Designing a nanobody against acylphosphatase

How do you grip a surface made largely of loops, where aromatic rings sit beside charged side chains and stretches of glycine offer little but backbone? That is the problem at this site on acylphosphatase. A binder has to cover greasy groups and satisfy polar ones within a short distance of each other.

Here is the target: MGSGGQGNVRAHVYVSGFVQGVGFRYSMLRVARAAGVRGWVRNLRDGRVEAVLEGPEDAVMRVIEWARRGPPGAWVERVEVVWEPYRGEFEGFEVVY

And here is our starting nanobody: EVQLVESGGGLVQAGGSLRLSCAASGFTLSTYNSYWYRQAPGKEREWVAAIDIFGIIRYADSVKGRFTISRDNSKNTVYLQMNSLKPEDTAVYYCNVKDVLDDDEGNQYWGQGTQVTVSS

Co-folded model of the target and the binder:
């Protein structure tokens, strides 16, 4: 599936490490909204953080690069990125459960 | 009333061991990440060890291989087993916990600290 004609991409992201209870989701929400990236982020029961990021490629990459460091107090071991066809299905960026 | 109470500190010779306990009351540790910090006189408080609610553990480089953090949810208590103690480990040790369920605005609690003194 092609982009929305503006270089829009979709990334499905999994973050591993000491990443829950450290402000990761809400920090990502702030970063994503500031970059104009849409989608969602949530805590998984296995201890990872999962996100879907849609938007201009540069903006999505900025959020991914931020996620490799995370907020202060996080210890990010790995960020797995799976590129998916852009869908344009989100109106904002939200923490979900 | 919410409390964290550290215990198990004391005077020990270099090379010895101590086990610190941090007992929580008034709330349940199972939804909190747990941390140990220490502060030597005249120095800034430094992080020592952490265990999250999933059992993922991290240590400061200065204590790796010598200290072990653990948690017993049935006793609502976090532990720090300290082996091969050095005079440089002398400090007041503090227990700290942070709520996982409310990342941005969650509760955070500190104990009053327990003194560890390691003689050469």
């Amino acid at each position: 599936m092609g982009s929305g004609g503006q270089g829009n991409v979709r990334a499905h992201v999994y973050v591993s490490g000491f990443v829950q209870g450290v402000g990761f989701r809400y920090s990502m929400l702030r970063v994503a909204r500031a970059a104009g990236v849409r989608g969602w982020v949530r805590n998984l029961r296995d201890g990872r953080v999962e996100a879907v990021l849609e938007g201009p490629e540069d903006a999505v990459m900025r959020v991914i690069e931020w996620a490799r460091r995370g907020p202060p107090g996080a210890w990010v071991e790995r960020v797995e990125v799976v590129w998916e066809p852009y869908r344009g299905e989100f109106e904002g960026f939200e923490v979900v459960y | 009333e919410v409390q964290l109470v550290e215990s198990g500190g004391g005077l020990v010779q270099a090379g010895g061991s101590l086990r610190l306990s941090c007992a929580a009351s008034g709330f349940t540790l199972s939804t909190y990440n747990s941390y140990w910090y220490r502060q030597a006189p005249g120095k800034e408080r430094e992080w020592v060890a952490a265990i999250d609610i999933f059992g993922i553990i991290r240590y400061a480089d200065s204590v790796k291989g010598r200290f072990t953090i653990s948690r017993d949810n049935s006793k609502n208590t976090v532990y720090l087993q300290m082996n091969s103690l050095k005079p440089e480990d002398t400090a007041v040790y503090y227990c700290n916990v942070k709520d996982v369920l409310d990342d941005d605005e969650g509760n955070q609690y500190w104990g009053q600290g327990t003194q560890v003194t390691v003689s050469s």

All structures are computed, as is every verdict on whether an edit strengthens, weakens or maintains binding; nothing is measured. Numbering runs sequentially along each chain, with no antibody scheme.

In the starting model, the target's Phe18 is surrounded by the binder's Asn33 and Tyr35 from CDR1, and Ala50, Asp52, Ile56 and Arg58 from CDR2. The target's Trp75 meets the binder's Trp47 and Arg58. CDR3 runs along the target's loop around Gly21 to the helix carrying Arg25 and Tyr26. Every edit is in the binder, and each mutant is made from and compared with the best design so far, which I call the parent.

We begin with Arg58Tyr, and the predicted effect is strongly negative. The arginine lies against the target's Phe18 and Trp75, whereas the mutant cannot be placed reliably on the target. Perhaps a rigid ring cannot follow the path of a flexible chain, even among aromatic neighbours.

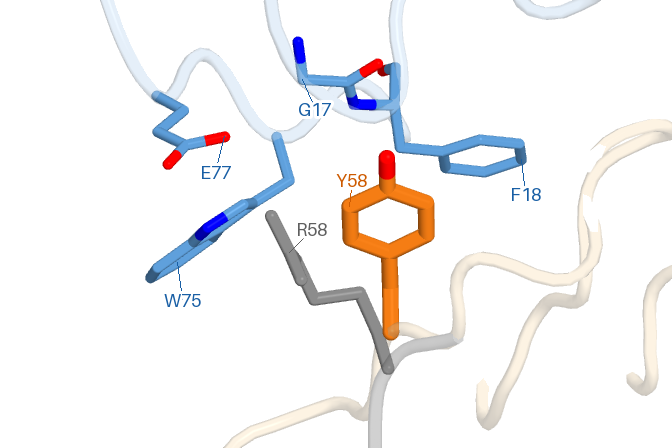
Arg58Tyr, with the old side chain in gray, the new one in orange, and target residues including Phe18, Trp75 and Glu77 in blue. Throughout, dashed lines are the polar contacts of just the one model drawn; the text counts only contacts that most of the models share.

Ile51Met + Phe54Leu is expected to be a far weaker binder. In the parent, Ile51 only grazes the target's Phe18, while Phe54 rests on its Gln20, Arg45, Asp46 and Gly47. The mutant gives no trustworthy complex. Losing the flat ring is a plausible cause, but we cannot separate the edits.

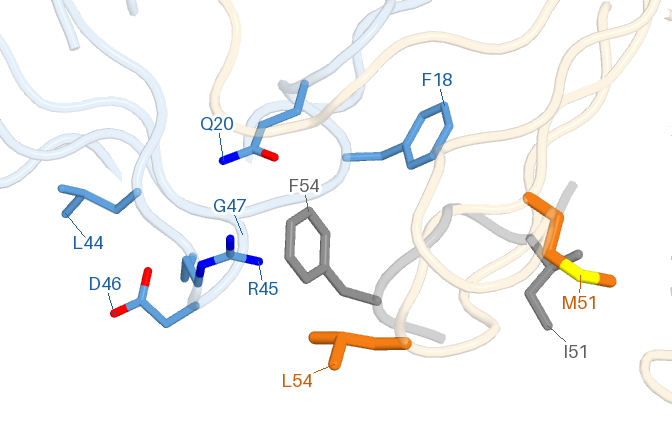
Ile51Met + Phe54Leu near the target's Phe18, Gln20 and Leu44 through Gly47.

Val100Leu is predicted to bind much more weakly. Valine sits against the target's Gln20 and Gly21, and with leucine the binding arrangement becomes uncertain. So close to the target's backbone, there may be no room for an extra carbon.

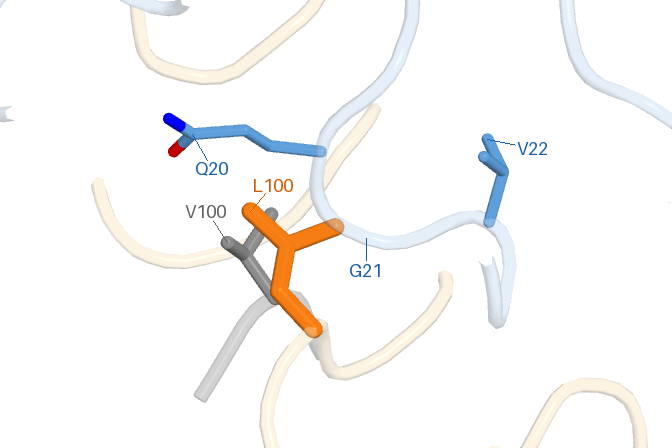
Val100Leu laid onto the parent's pose, beside the target's Gln20, Gly21 and Val22.

Asn33Tyr + Phe54Tyr is far inferior by the score. Asn33 both touches the target's Phe18 and hydrogen bonds to the backbone of its Gln20. The mutant replaces that small amide with a ring and adds a hydroxyl near the target's Arg45. No dependable structure emerges, and either edit could be responsible.

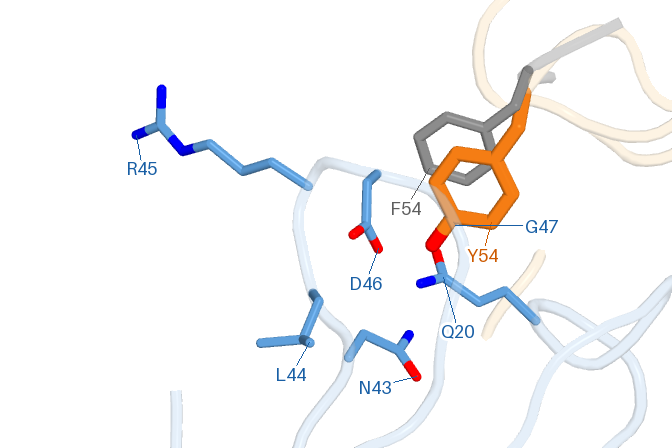
Phe54Tyr from the double mutant, laid onto the parent's pose near the target's Gln20 and Asn43 through Gly47.

For Asp52Met, the predicted effect is large and negative. The aspartate contacts the target's Phe18, and methionine usually makes a good partner for a ring. Yet the mutant finds no convincing placement, possibly because the side chain is too long.

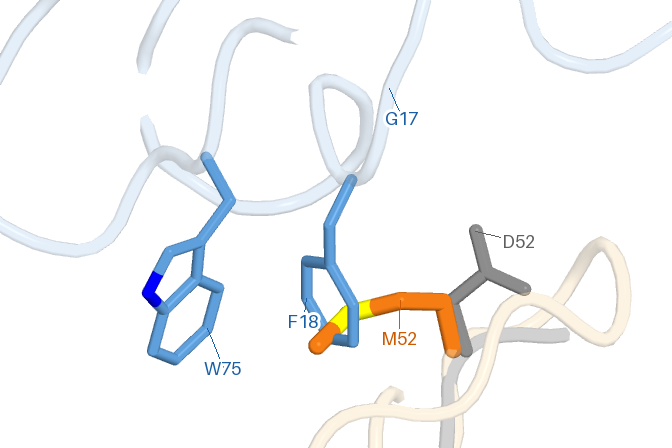
Asp52Met overlaid on the parent's pose, with the target's Gly17, Phe18 and Trp75.

Asp52Trp + Asp104Tyr is expected to be a much weaker binder. These aspartates touch the target's Phe18 and Tyr26 respectively, and the model is too uncertain to tell us what their replacements touch. Crowding at position 52 would fit the methionine result, but the pair leaves the tyrosine's own effect unknown.

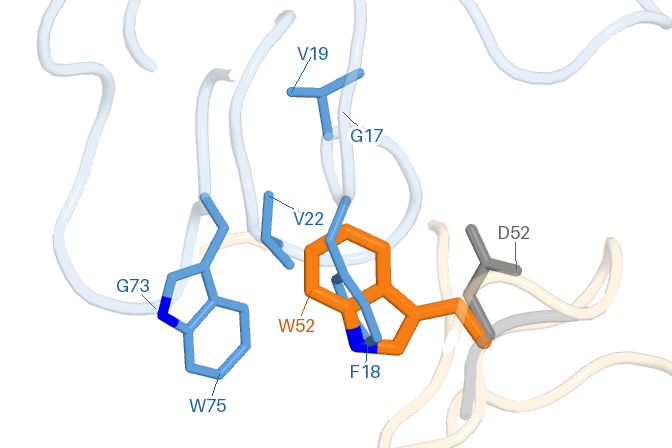
Asp52Trp from the double mutant, set on the parent's pose among target residues including Phe18, Val19 and Trp75.

Asp52Asn is predicted to bind more tightly, and it becomes the parent. Asparagine keeps the contact with the target's Phe18, and the binder's Ala50 now also reaches the target's Trp75. The edit preserves size while removing charge, so a reasonable inference is that a neutral amide costs less to bury beside a ring than a carboxylate does.

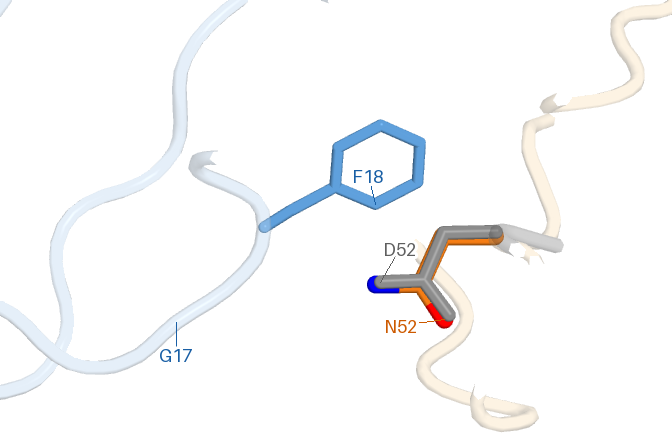
Asp52Asn beside the target's Gly17 and Phe18.

Against this parent, Asn33Met is far inferior by the score. We go from an asparagine engaging the target's Phe18 and Gln20 to a complex too doubtful to read. Methionine cannot reproduce the amide's hydrogen bond to the target's backbone, which may explain the loss.

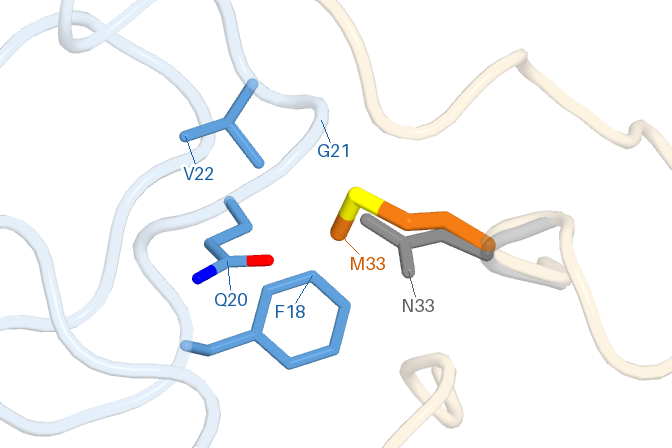
Asn33Met laid onto the parent's pose, near the target's Phe18 and Gln20 through Val22.

Ala50Val has a strongly negative predicted effect. Alanine's methyl group nestles against the target's Phe18 and Trp75, and with valine no reliable binding mode appears. The space beside those rings is probably already full.

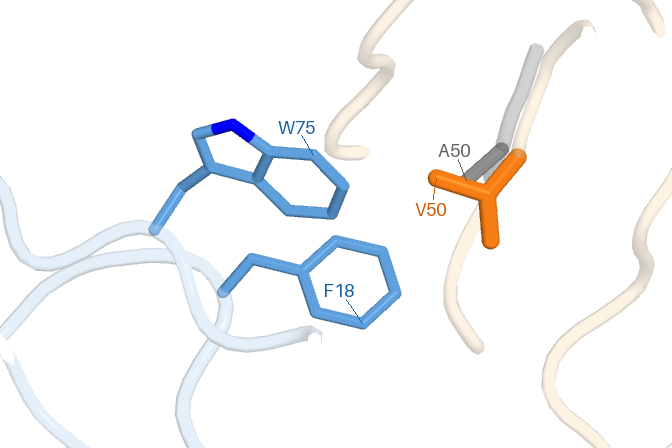
Ala50Val with the target's Phe18 and Trp75.

Phe54Tyr, now on its own, is predicted to bind more weakly. In this parent, phenylalanine covers the target's Arg45, Asp46 and Gly47. Tyrosine keeps Arg45 and Gly47 but loses Asp46, suggesting that the ring shifts to accommodate its hydroxyl.

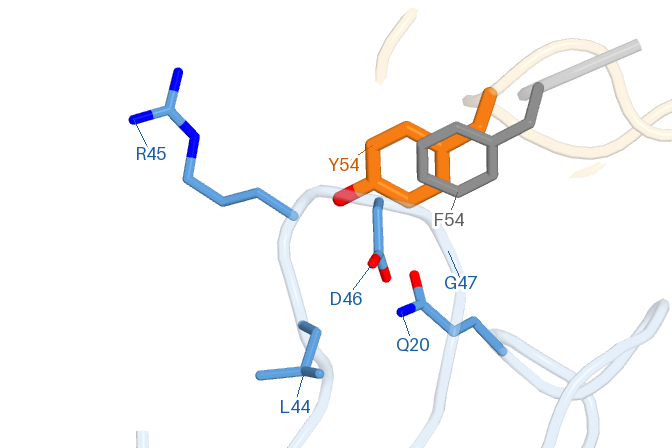
Phe54Tyr beside the target's Gln20 and Leu44 through Gly47.

Ala50Leu is expected to be a far weaker binder. Alanine's fit against the target's Phe18 and Trp75 again gives way to an ill-defined complex. Taken with valine, this suggests that small size matters more here than added hydrophobic surface.

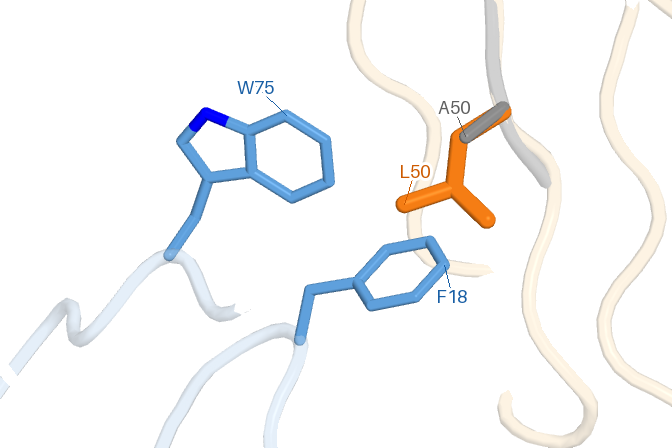
Ala50Leu overlaid on the parent's pose, next to the target's Phe18 and Trp75.

Arg58Lys is superior by the score, and we carry it forward. In the parent, the arginine now contacts only the target's Trp75. Lysine keeps that contact and adds a salt bridge to the target's Glu77. Its slim chain may lie along the ring while placing the charge more conveniently, which tyrosine could not do.

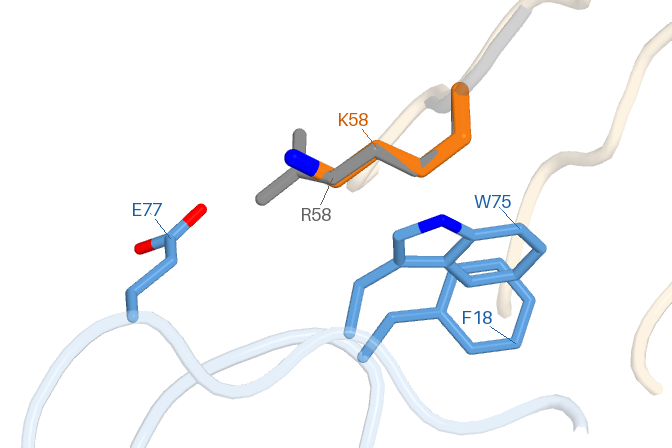
Arg58Lys with the target's Phe18, Trp75 and Glu77.

The predicted effect of Asp99Asn is about neutral, so the parent keeps its aspartate. Either residue merely brushes the target's Gly21. The same exchange helped at position 52, so the value of removing a charge seems to depend on how closely it meets the target.

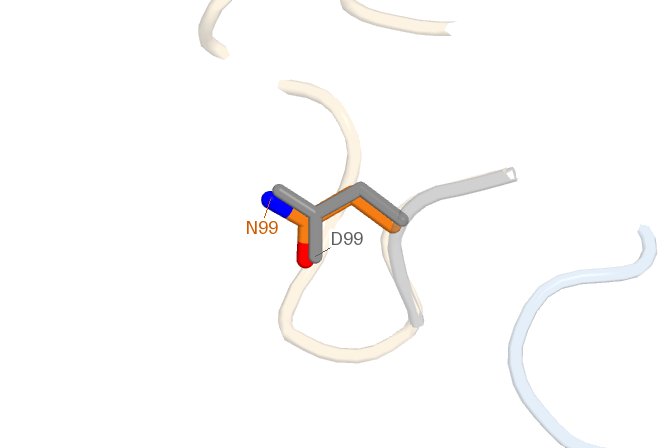
Asp99Asn, with no target residue close enough to be drawn.

Asn33Ile + Val100Leu is predicted to bind far more weakly. Both original residues engage the target's Gln20, with Asn33 also on its Phe18 and Val100 on its Gly21, and the mutant cannot be positioned with any certainty. Val100Leu was damaging alone in an earlier parent, so we cannot say how much the isoleucine contributes.

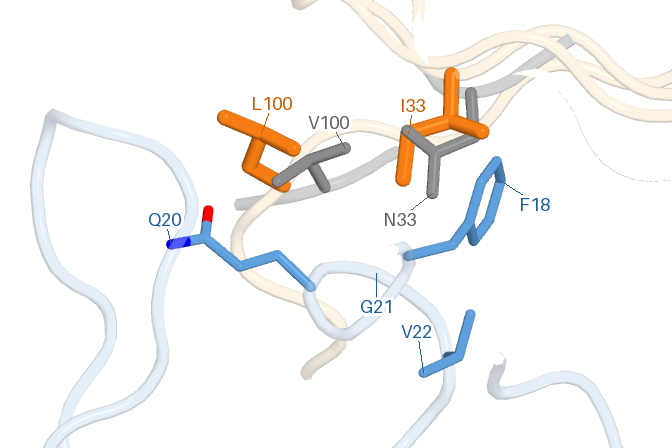
Asn33Ile + Val100Leu near the target's Phe18 and Gln20 through Val22.

Leu101Glu + Asp104Phe is expected to be a stronger binder, and both edits enter the parent. Position 101 only skims the target's Arg25, before and after. Asp104 has little contact with the target's Tyr26 by this stage, whereas phenylalanine settles against it. Ring against ring is an attractive explanation, but glutamate near an arginine could help too, and neither edit is tested alone.

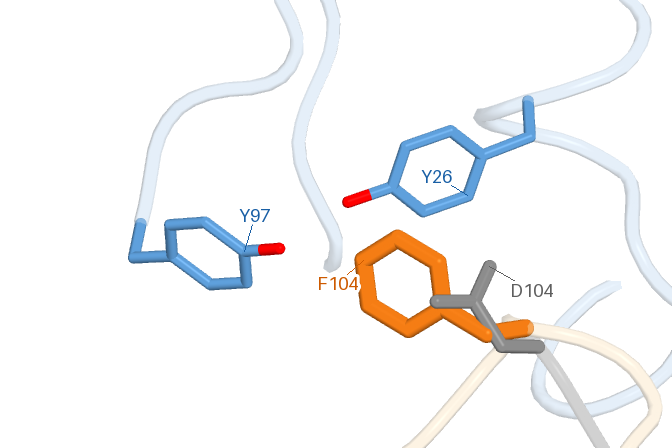
Asp104Phe from the double mutant, with the target's Tyr26 and Tyr97.

Asn52Pro is inferior by the score. Proline still touches the target's Phe18, but other contacts rearrange. The binder's Val100 gains backbone hydrogen bonds with the target's Gly21 and Asn43. Meanwhile, the binder's Ile56 trades the target's Phe18 for Glu77, and Ala50 loses the target's Trp75. The new contacts apparently do not repay the looser packing around the rings.

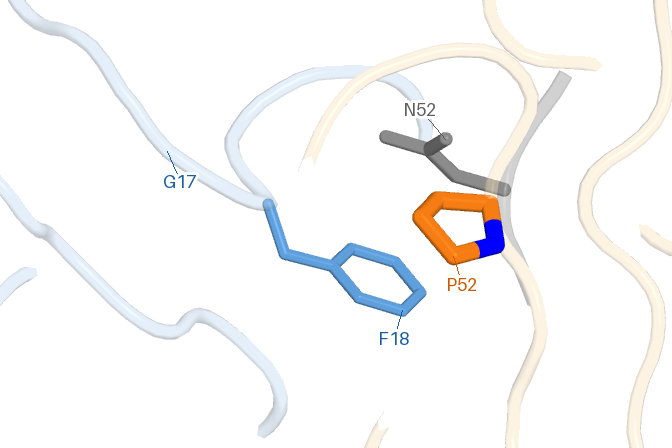
Asn52Pro beside the target's Gly17 and Phe18.

Phe54Tyr returns on the current parent, and its predicted effect is negative. This time tyrosine stays on the target's Asp46 and Gly47, but exchanges packing against Arg45 for a hydrogen bond to that residue's backbone. The binder's Val100 likewise swaps packing on the target's Gly21 for a backbone hydrogen bond. A hydroxyl must give up water to bond at an interface, and that cost, along with poorer packing, may be why phenylalanine is preferred in both parents.

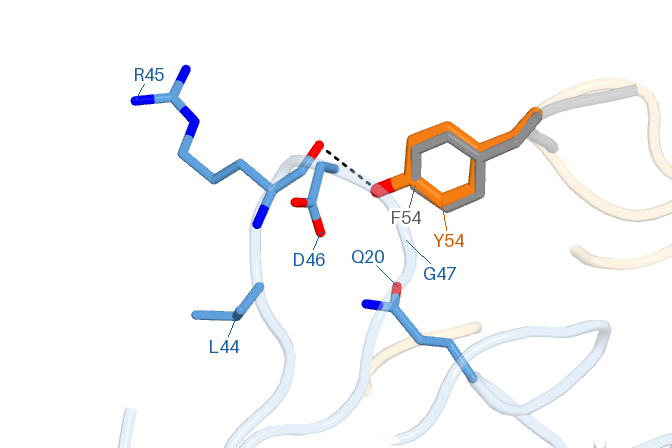
Phe54Tyr in the current parent, with the target's Gln20 and Leu44 through Gly47.

Glu105Pro is predicted to bind more tightly, and we keep it. Neither residue makes a lasting contact with the target. Nearby, however, the binder's Asp103 now presses against the target's Gly21 and recovers a hydrogen bond to its backbone that the starting design had. Proline restricts the chain, so it may hold CDR3 in a suitable shape, though losing the charge could also matter.

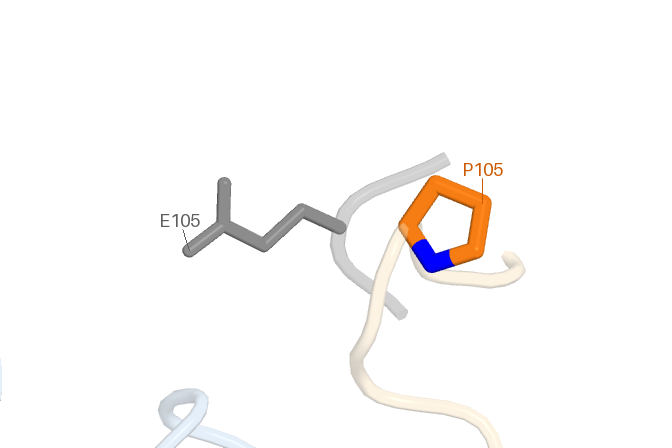
Glu105Pro, with no target residue near enough to appear.

That mutant is the best design overall. It carries Asp52Asn + Arg58Lys + Leu101Glu + Asp104Phe + Glu105Pro, is far superior to the start by the score, and has a confidently predicted interface.

Its sequence is: EVQLVESGGGLVQAGGSLRLSCAASGFTLSTYNSYWYRQAPGKEREWVAAINIFGIIKYADSVKGRFTISRDNSKNTVYLQMNSLKPEDTAVYYCNVKDVEDDFPGNQYWGQGTQVTVSS

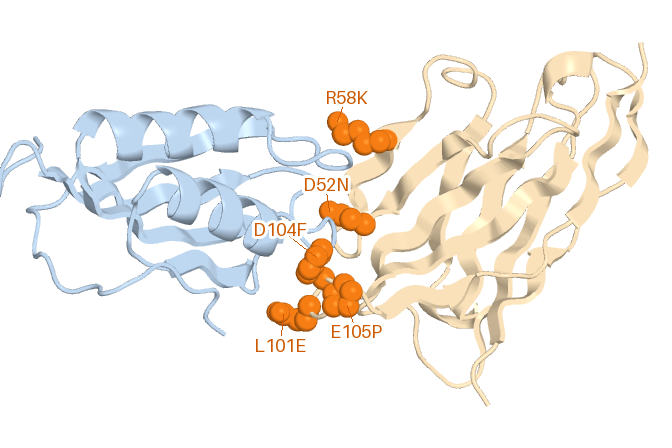
The whole final complex, with the target in pale blue, the binder in pale orange and the side chains that differ from the start as orange spheres.

So what does this target want? Around its Phe18, the predictions favor a close, uncharged enclosure made of the binder's Asn33, Tyr35, Ala50, Asn52 and Ile56. That means a tiny side chain at 50, a compact amide at 52, and an amide at 33 that also bonds to the backbone of the target's Gln20. Against the target's Trp75, they favor the framework's Trp47 accompanied by lysine at 58, although the salt bridge to the target's Glu77 is absent from the final model. Over the target's Arg45 through Gly47, they favor plain phenylalanine at 54.

In CDR3, the favored design sets Val100 against the target's Gln20, with a backbone hydrogen bond to Gly21. The binder's Asp103 bonds to the backbone of the target's Gly21, Val22 and Gly23, and both it and Glu101 now form salt bridges with the target's Arg25. The binder's Phe104 covers the target's Tyr26, with proline following at 105. Binder positions 35, 47, 56 and 103 are never varied, so their importance rests on modelled contacts alone.

The predictions argue against extra bulk at binder positions 50, 52 and 100, proline at 52, tyrosine at 54 or 58, and giving up the amide at 33. They favor compact side chains around the target's Phe18, acidic ones by its Arg25, and a ring against its Tyr26.